The target was a DUF1524 domain-containing protein.

Target sequence: MAYTKDQMVYKDKYKWTAKSDKDNPNVRHGKEAKELNRSEGYEMRDFINSLADSWKWKDKPVSLYNNLERIIINEVPRDIHKHDEIKKWIEQKYNVFK

Starting antibody Fv, numbered sequentially within its heavy and light chains: VH: QVQLQESGPGLVKPSETLSLTCTVSGFSVSDYILHWVRQAPGKGLEWLGVIYPGGTTQYNTPFTSRLTISVDTSKNQFSLKLSSVTAADTAVYYCARYQFMTLQHWGQGTLVTVSS VL: EIVLTQSPDFQSVTPKEKVTITCRASQSVEKWLHWYQQKPDQSPKLLIKHASTLESGIPSRFSGSGSGTDFTLTINSLEAEDAATYYCQQSFLIPETFGQGTKLEIK

Predicted starting complex, target first:
Amino acid sequence: MAYTKDQMVYKDKYKWTAKSDKDNPNVRHGKEAKELNRSEGYEMRDFINSLADSWKWKDKPVSLYNNLERIIINEVPRDIHKHDEIKKWIEQKYNVFK
Amino acid sequence: QVQLQESGPGLVKPSETLSLTCTVSGFSVSDYILHWVRQAPGKGLEWLGVIYPGGTTQYNTPFTSRLTISVDTSKNQFSLKLSSVTAADTAVYYCARYQFMTLQHWGQGTLVTVSS
Amino acid sequence: EIVLTQSPDFQSVTPKEKVTITCRASQSVEKWLHWYQQKPDQSPKLLIKHASTLESGIPSRFSGSGSGTDFTLTINSLEAEDAATYYCQQSFLIPETFGQGTKLEIK
Repeated sequence: MAYTKDQMVYKDKYKWTAKSDKDNPNVRHGKEAKELNRSEGYEMRDFINSLADSWKWKDKPVSLYNNLERIIINEVPRDIHKHDEIKKWIEQKYNVFK
Repeated sequence: QVQLQESGPGLVKPSETLSLTCTVSGFSVSDYILHWVRQAPGKGLEWLGVIYPGGTTQYNTPFTSRLTISVDTSKNQFSLKLSSVTAADTAVYYCARYQFMTLQHWGQGTLVTVSS
Repeated sequence: EIVLTQSPDFQSVTPKEKVTITCRASQSVEKWLHWYQQKPDQSPKLLIKHASTLESGIPSRFSGSGSGTDFTLTINSLEAEDAATYYCQQSFLIPETFGQGTKLEIK
């Protein structure tokens, strides 16, 4: 089950901007080097879904996605921004996602 | 170091509003998920509610009409107001800081007695 | 709401014995089940998080297991200072809920 905007805990706090940079050939689009803007709702949604995909989640309840969103916003150190570094941090602190 | 301390009146009259403050040190109230939990004398723990960074709250179902949790960033405090109290609201009230989706740091608790 | 039911409600035990406390959830909480210890006149203290992860500073005689609906806290070789009330708690769904508690006394 993919995580949707309507399911997100902080949907009323994020900015929901168009993804104009996806159409710019000079902007990196791969998630290995990509940095997460935690104030941008589409970036958060897509990142959470990419984590779920990488952990091969099947039939996980929305509450598990909600808890992952809360961890990213409230617990992941604000000085780490790269997707792979955030994922590694979560994996080091939690045994319940992978 | 992380510390939380509850304060407020120990005695509240029925039908009035119970008001408590949690003063914290070692962190900013604006950066952490913060909870209130209570325990009636001789009874178990009862979750009351939570406030998130940014001010969003969620309350336990029986309290949705009576409970308000709020933050005062300038004083580094968060508070609980419970309106229309009865003897059933007599309890030790705890504030707690959430981390790793658990209640990791607790205040020492404060007893509030509802009595005429 | 998710109801957590602990067993037993009360147990009187001899030091150095193994103690097992169970927590059963009314629906799956996956691994979002945590254990707290509360001594008389004290606030609760986190022991085990996420079903099985021992909190820093907690003695290794404490362990947790389970997933879904059935969870166990185990105390191997009970110490006198382990006399307390133990609570399970779930953080899977709002409202968060606690079990009713299990009181351990030492003979």

All structures and binding effects were computed with a model rather than measured.

The first variant combined heavy Y52E and P53R in CDR-H2. The tyrosine had touched target Y10 and hydrogen-bonded to R70, and the proline had rested against target N74. Predicted binding was much stronger, and this variant became the template. The glutamate hydrogen-bonded to target Y10, while the arginine bonded to the target backbone at I73, N74 and V76, despite the nearby positive charges of R38 and R78. This polar network probably accounted for the gain, although neither mutation was tested alone.

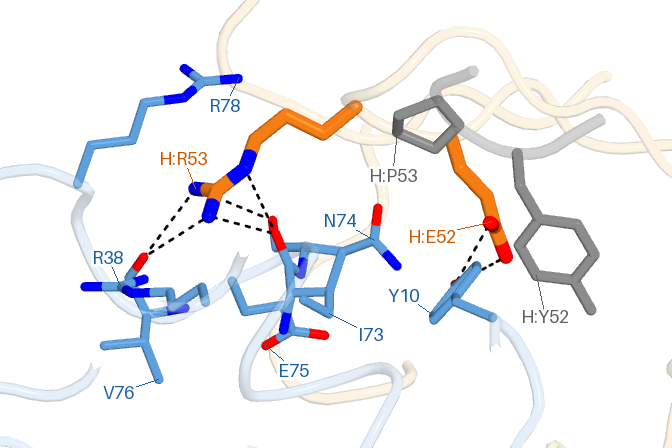
Heavy Y52E and P53R (old side chains gray, new orange) are shown with target residues (blue) including Y10, I73, N74 and V76. The close-ups each come from a single predicted structure, whose polar contacts are dashed; the text counts only contacts that most of the models share.

Heavy E52M replaced the glutamate that contacted target Y10 and N74. The modelled interaction became much weaker, and the template was kept. Methionine touched only target N74, suggesting that the hydrogen bond and packing with Y10 were important.

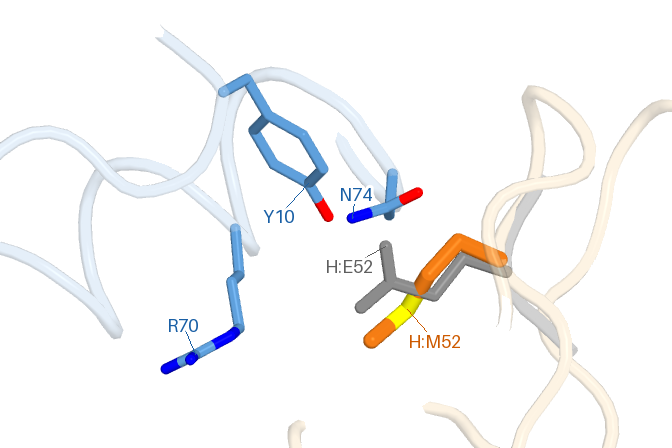
Heavy E52M is shown with target Y10, R70 and N74.

Heavy R53Q altered the arginine bonded to the target backbone, and light E30A removed a glutamate that grazed target P61. The pair was predicted to be strongly deleterious and was discarded. Glutamine engaged only target N74, alanine made no steady contact, and heavy S30 lost its backbone bond to target R78. The reduced network was a plausible cause, but the light-chain mutation may have contributed.

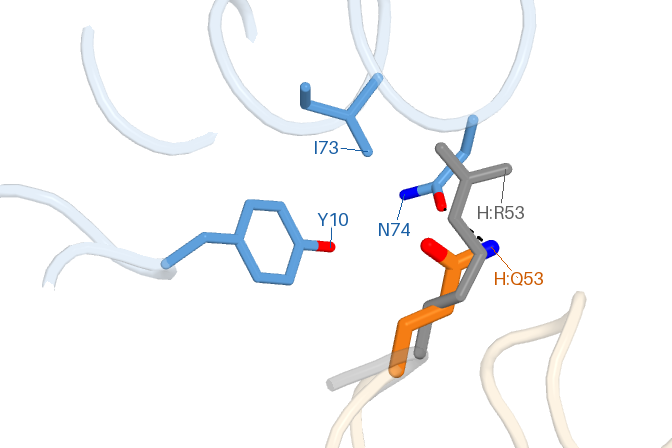
Heavy R53Q is shown near target Y10, I73 and N74, with the old binder overlaid on the new pose.

Heavy F100L and M101L changed CDR-H3, where phenylalanine lay against target W89, K93 and Y94, and methionine against N67, I71 and Y94. Predicted binding was much weaker, so neither was retained. Heavy L100 no longer reached target W89, and heavy L101 kept its packing partners but lost a backbone hydrogen bond to target E75. The branched leucines may have fitted this surface less well.

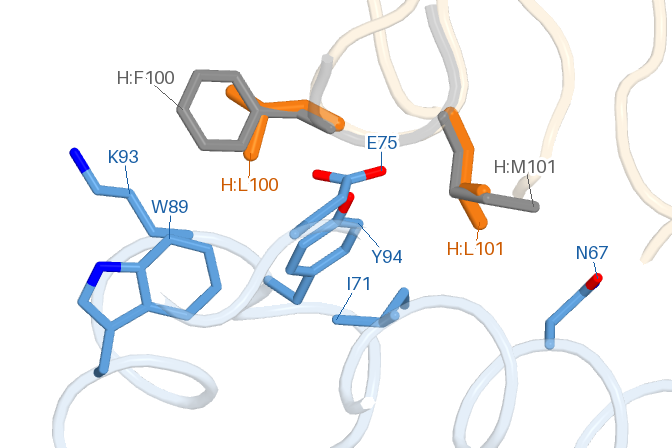
Heavy F100L and M101L are shown with target I71, E75, W89 and Y94.

Heavy R53L, again at the backbone-binding arginine, was paired with light F92L, at a residue touching target S63, L64 and N67. The predicted effect was neutral, leaving the template unchanged. Heavy L53 merely packed against target N74, and light L92 lost a backbone bond to target N67. New salt bridges, from heavy E52 to target R70 and light E30 to target K60, may have compensated.

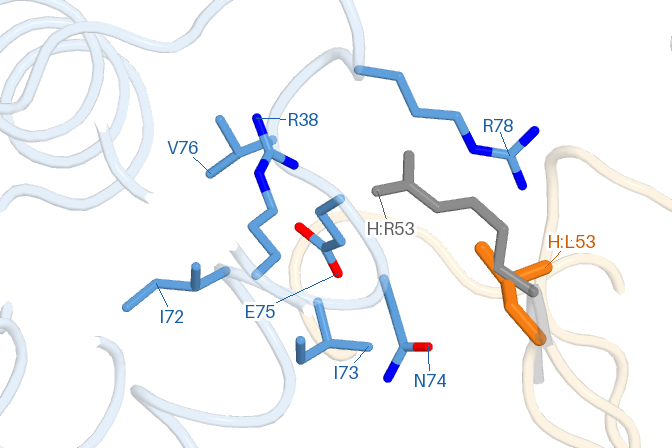
Heavy R53L is shown beside target I73, N74, V76 and R78.

Heavy T102A changed a CDR-H3 residue with no stable target contact. It was predicted to be neutral and was not adopted. Alanine made no lasting contact either, consistent with a position outside the interface.

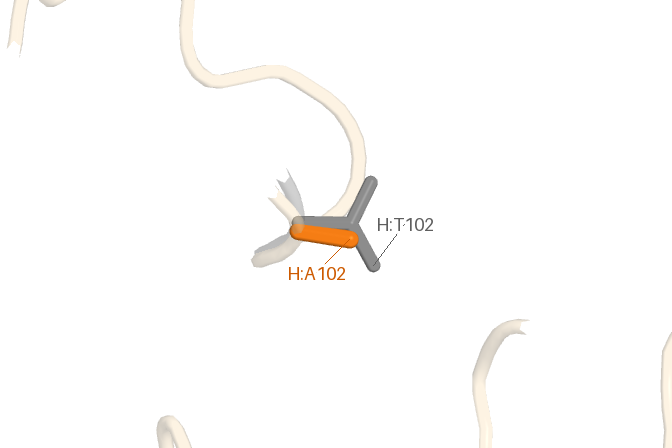
Heavy T102A is shown, with no target residue close enough to draw.

Heavy D31W and E52F replaced two acidic residues, one salt-bridged to target R78 and the other hydrogen-bonded to target Y10. By the model, this variant was far less likely to bind, and it was dropped. Tryptophan only packed against target R78, phenylalanine touched R70 and N74 but not Y10, and heavy R53 lost part of its network. As with heavy E52M, losing the Y10 bond was a likely contributor.

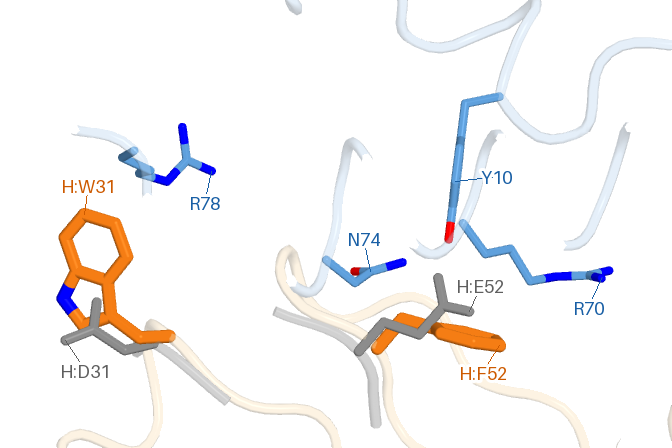
Heavy D31W and E52F are shown with target Y10, R70, N74 and R78.

Heavy G54I and T56V replaced a glycine that brushed target N74 and a threonine hydrogen-bonded to target K13. The modelled interaction grew stronger, and both entered the template. Isoleucine lay against target Y10 and I73, whereas valine only skimmed Y10 and K13. The added hydrophobic packing probably outweighed the lost hydrogen bond.

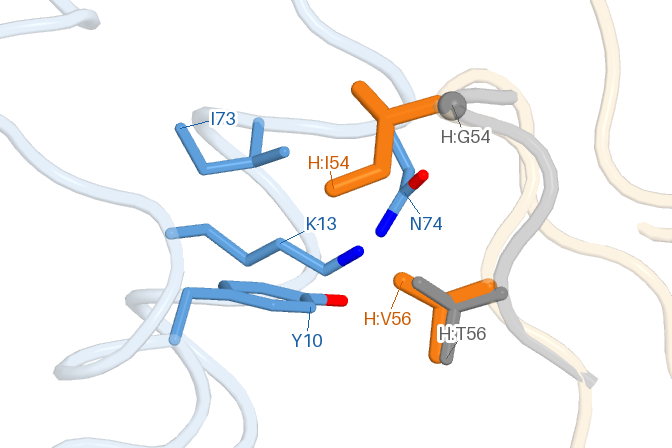
Heavy G54I and T56V are shown with target Y10, K13, I73 and N74.

Heavy I33L, at a contact with target N74, was combined with heavy F100L, at the ring touching target W89, K93 and Y94. Predicted binding was about the same, and the template stood. Heavy L33 still touched target N74, while heavy L100 lost target W89 and a backbone bond to Y94. This tolerance suggested, without isolating it, that heavy M101L had driven the earlier double-leucine penalty.

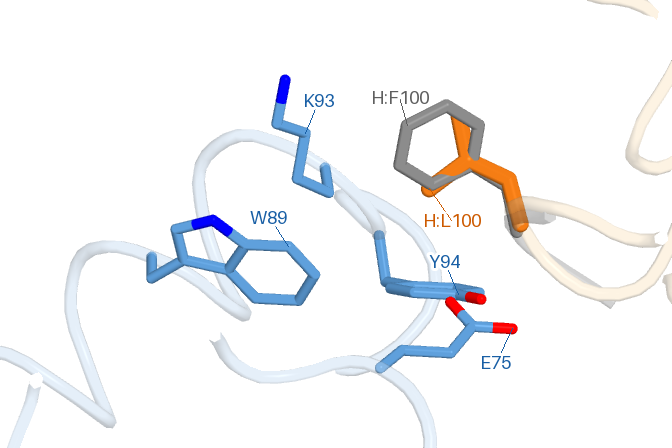
Heavy F100L is shown with target E75, W89, K93 and Y94.

Light W32F reduced the CDR-L1 aromatic that sat against target L64, I71, Y94, V96 and F97. The predicted effect was positive, and the mutation was carried forward. Phenylalanine kept target L64, V96 and F97, gave up I71 and Y94, and gained N67. The smaller ring may have fitted this largely hydrophobic patch better, although the contacts alone did not explain the gain.

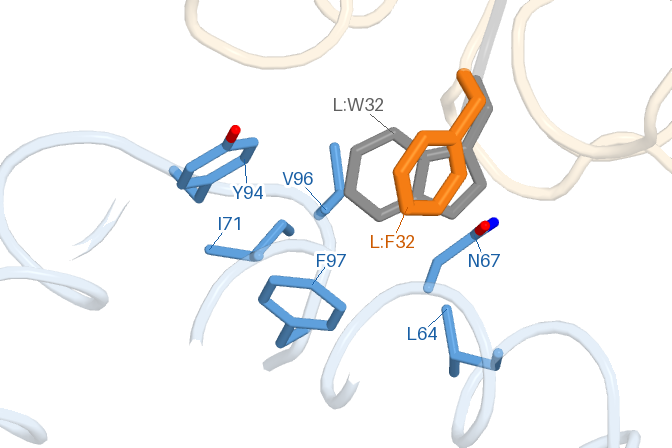
Light W32F is shown among target L64, N67, I71, Y94, V96 and F97.

Heavy R53K and I54F changed the backbone-binding arginine and the isoleucine on target Y10 and I73. The pair was predicted to be neutral and was set aside. Lysine engaged only target N74, but phenylalanine extended the packing to target K13 and Y14 and added a backbone bond to K13. Losses and gains may have cancelled.

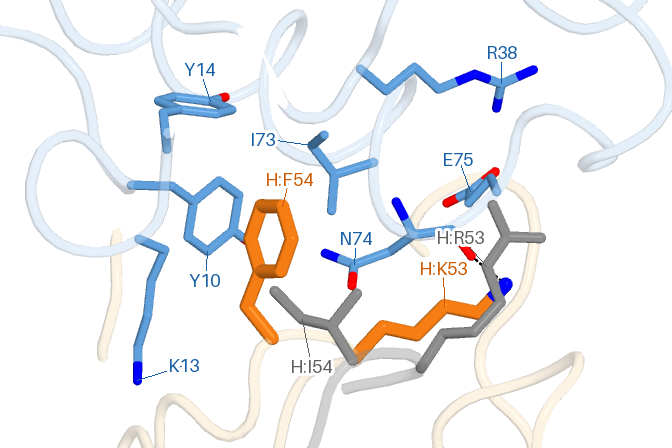
Heavy R53K and I54F are shown with target Y10, K13, Y14, I73 and N74.

Heavy R53P and I54G returned the same two contact positions to their starting residues. Predicted binding was weaker, and the template was retained. Proline only rested on target N74, and glycine scarcely reached K13. The likely reason was that proline cannot donate hydrogen bonds and glycine has no side chain to cover target Y10 and I73.

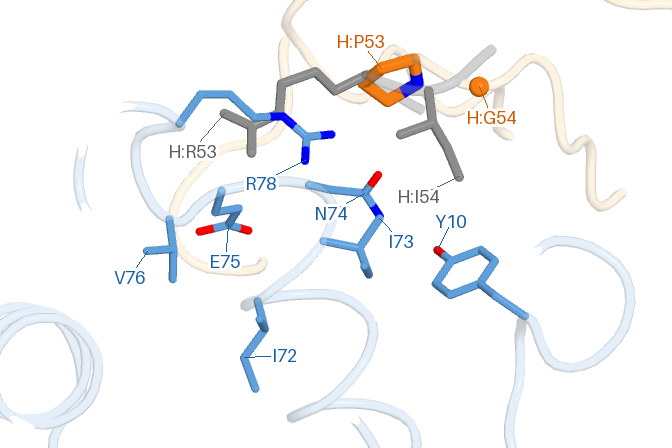
Heavy R53P and I54G are shown with target Y10, I73, N74 and V76.

Heavy I33V shortened a side chain touching target N74, while heavy R53K again replaced the arginine bonded to the target backbone. The modelled interaction was essentially unchanged, and neither was kept. Both residues still touched target N74, although lysine lacked the arginine's side-chain hydrogen bonds. The contacts did not explain why that loss was tolerated.

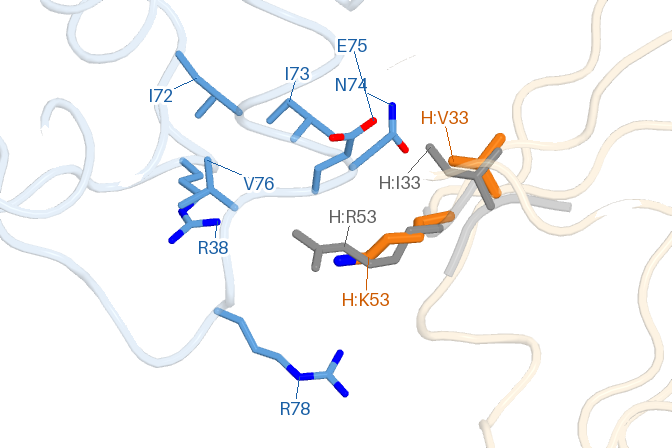
Heavy I33V and R53K are shown with target I73, N74, V76 and R78.

Heavy D31S and light T53S altered a salt-bridge partner of target R78 and a hydrogen-bond partner of target N95, respectively. The predicted effect was neutral, and the template stayed in place. Light S53 preserved its bond through the hydroxyl, whereas heavy S31 made only marginal contact with target N74 and R78. The salt bridge thus appeared dispensable.

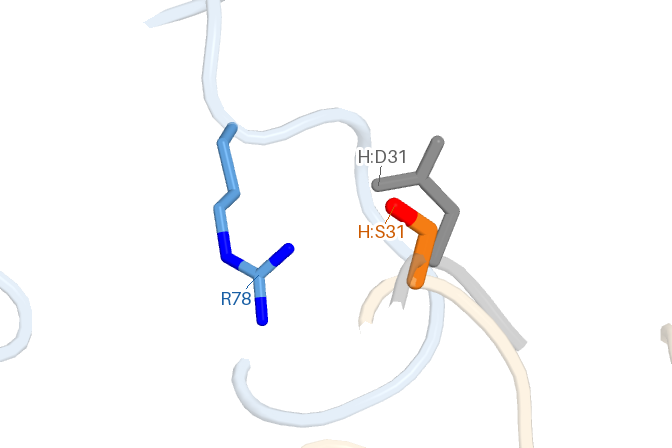
Heavy D31S is shown beside target R78.

Heavy Y98F and light S91G changed residues in slight contact with target E75 and N67, respectively. The combination was predicted to be deleterious and was rejected. Both faint contacts persisted and so offered no explanation. The removed hydroxyls may have supported the binding loops, or glycine may have added flexibility.

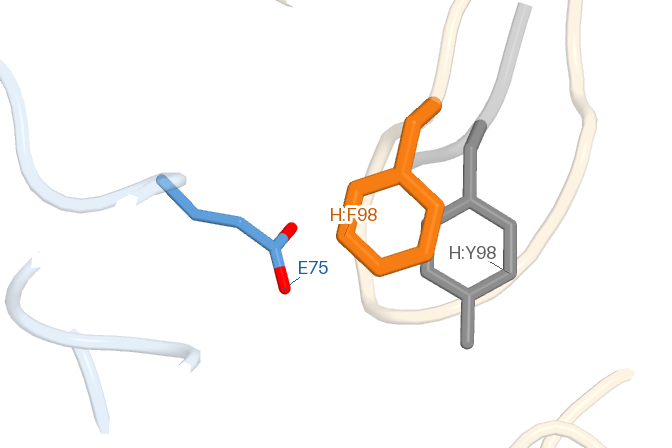
Heavy Y98F is shown beside target E75.

Light F32Y added a hydroxyl to the ring lying against target L64, N67, V96 and F97. The modelled interaction became much weaker, so phenylalanine stayed. Tyrosine kept only target L64 and F97, and the links from light E30 to target K60 and light T53 to target N95 disappeared. The polar hydroxyl was probably hard to accommodate and displaced neighboring contacts.

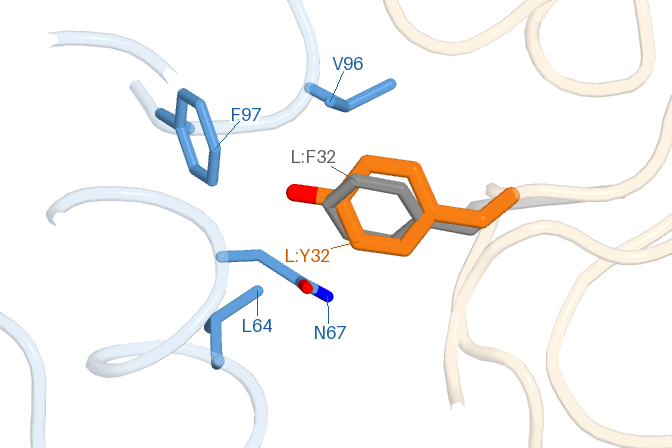
Light F32Y is shown with target L64, N67, V96 and F97.

Heavy D31N neutralized the aspartate paired with target R78, and light S52K replaced a serine that grazed target N95. Predicted binding changed little, and neither was adopted. Asparagine hydrogen-bonded to target R78 and lysine remained peripheral, again suggesting that heavy position 31 needed no charge.

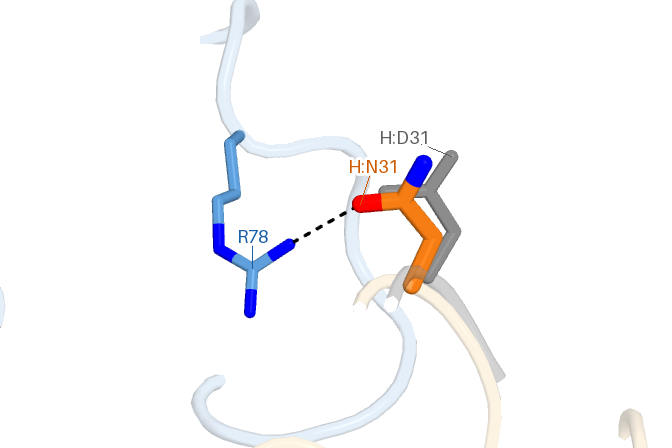
Heavy D31N is shown beside target R78.

The best design carried heavy Y52E, P53R, G54I and T56V with light W32F. Its interface was modelled with confidence, and its predicted binding was much stronger than that of the starting antibody.

Final sequence: VH: QVQLQESGPGLVKPSETLSLTCTVSGFSVSDYILHWVRQAPGKGLEWLGVIERIGVTQYNTPFTSRLTISVDTSKNQFSLKLSSVTAADTAVYYCARYQFMTLQHWGQGTLVTVSS VL: EIVLTQSPDFQSVTPKEKVTITCRASQSVEKFLHWYQQKPDQSPKLLIKHASTLESGIPSRFSGSGSGTDFTLTINSLEAEDAATYYCQQSFLIPETFGQGTKLEIK

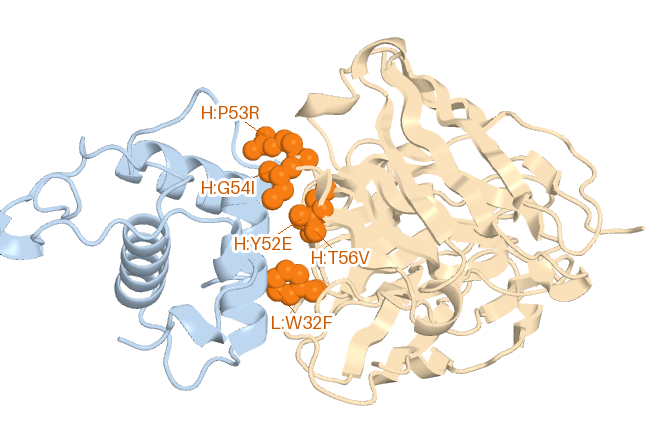
The final complex is shown with the target pale blue, the binder pale orange and the mutated side chains as orange spheres.

Overall, the predictions favored a CDR-H2 with glutamate at heavy 52 to bond with target Y10, arginine at heavy 53 to reach the backbone around target N74, and a hydrophobic side chain at heavy 54 against target Y10 and I73. Lysine or leucine at heavy 53 was tolerated in combinations, whereas variants with glutamine or proline fared worse. The model also favored phenylalanine at light 32, against target L64, V96 and F97, and probably methionine at heavy 101, against target I71 and Y94. Heavy 31 accepted small polar residues, and heavy 33 accepted other aliphatic ones. The changes to avoid, by these predictions, were nonpolar residues at heavy 52, tyrosine at light 32, paired leucines at heavy 100 and 101, and heavy Y98F together with light S91G.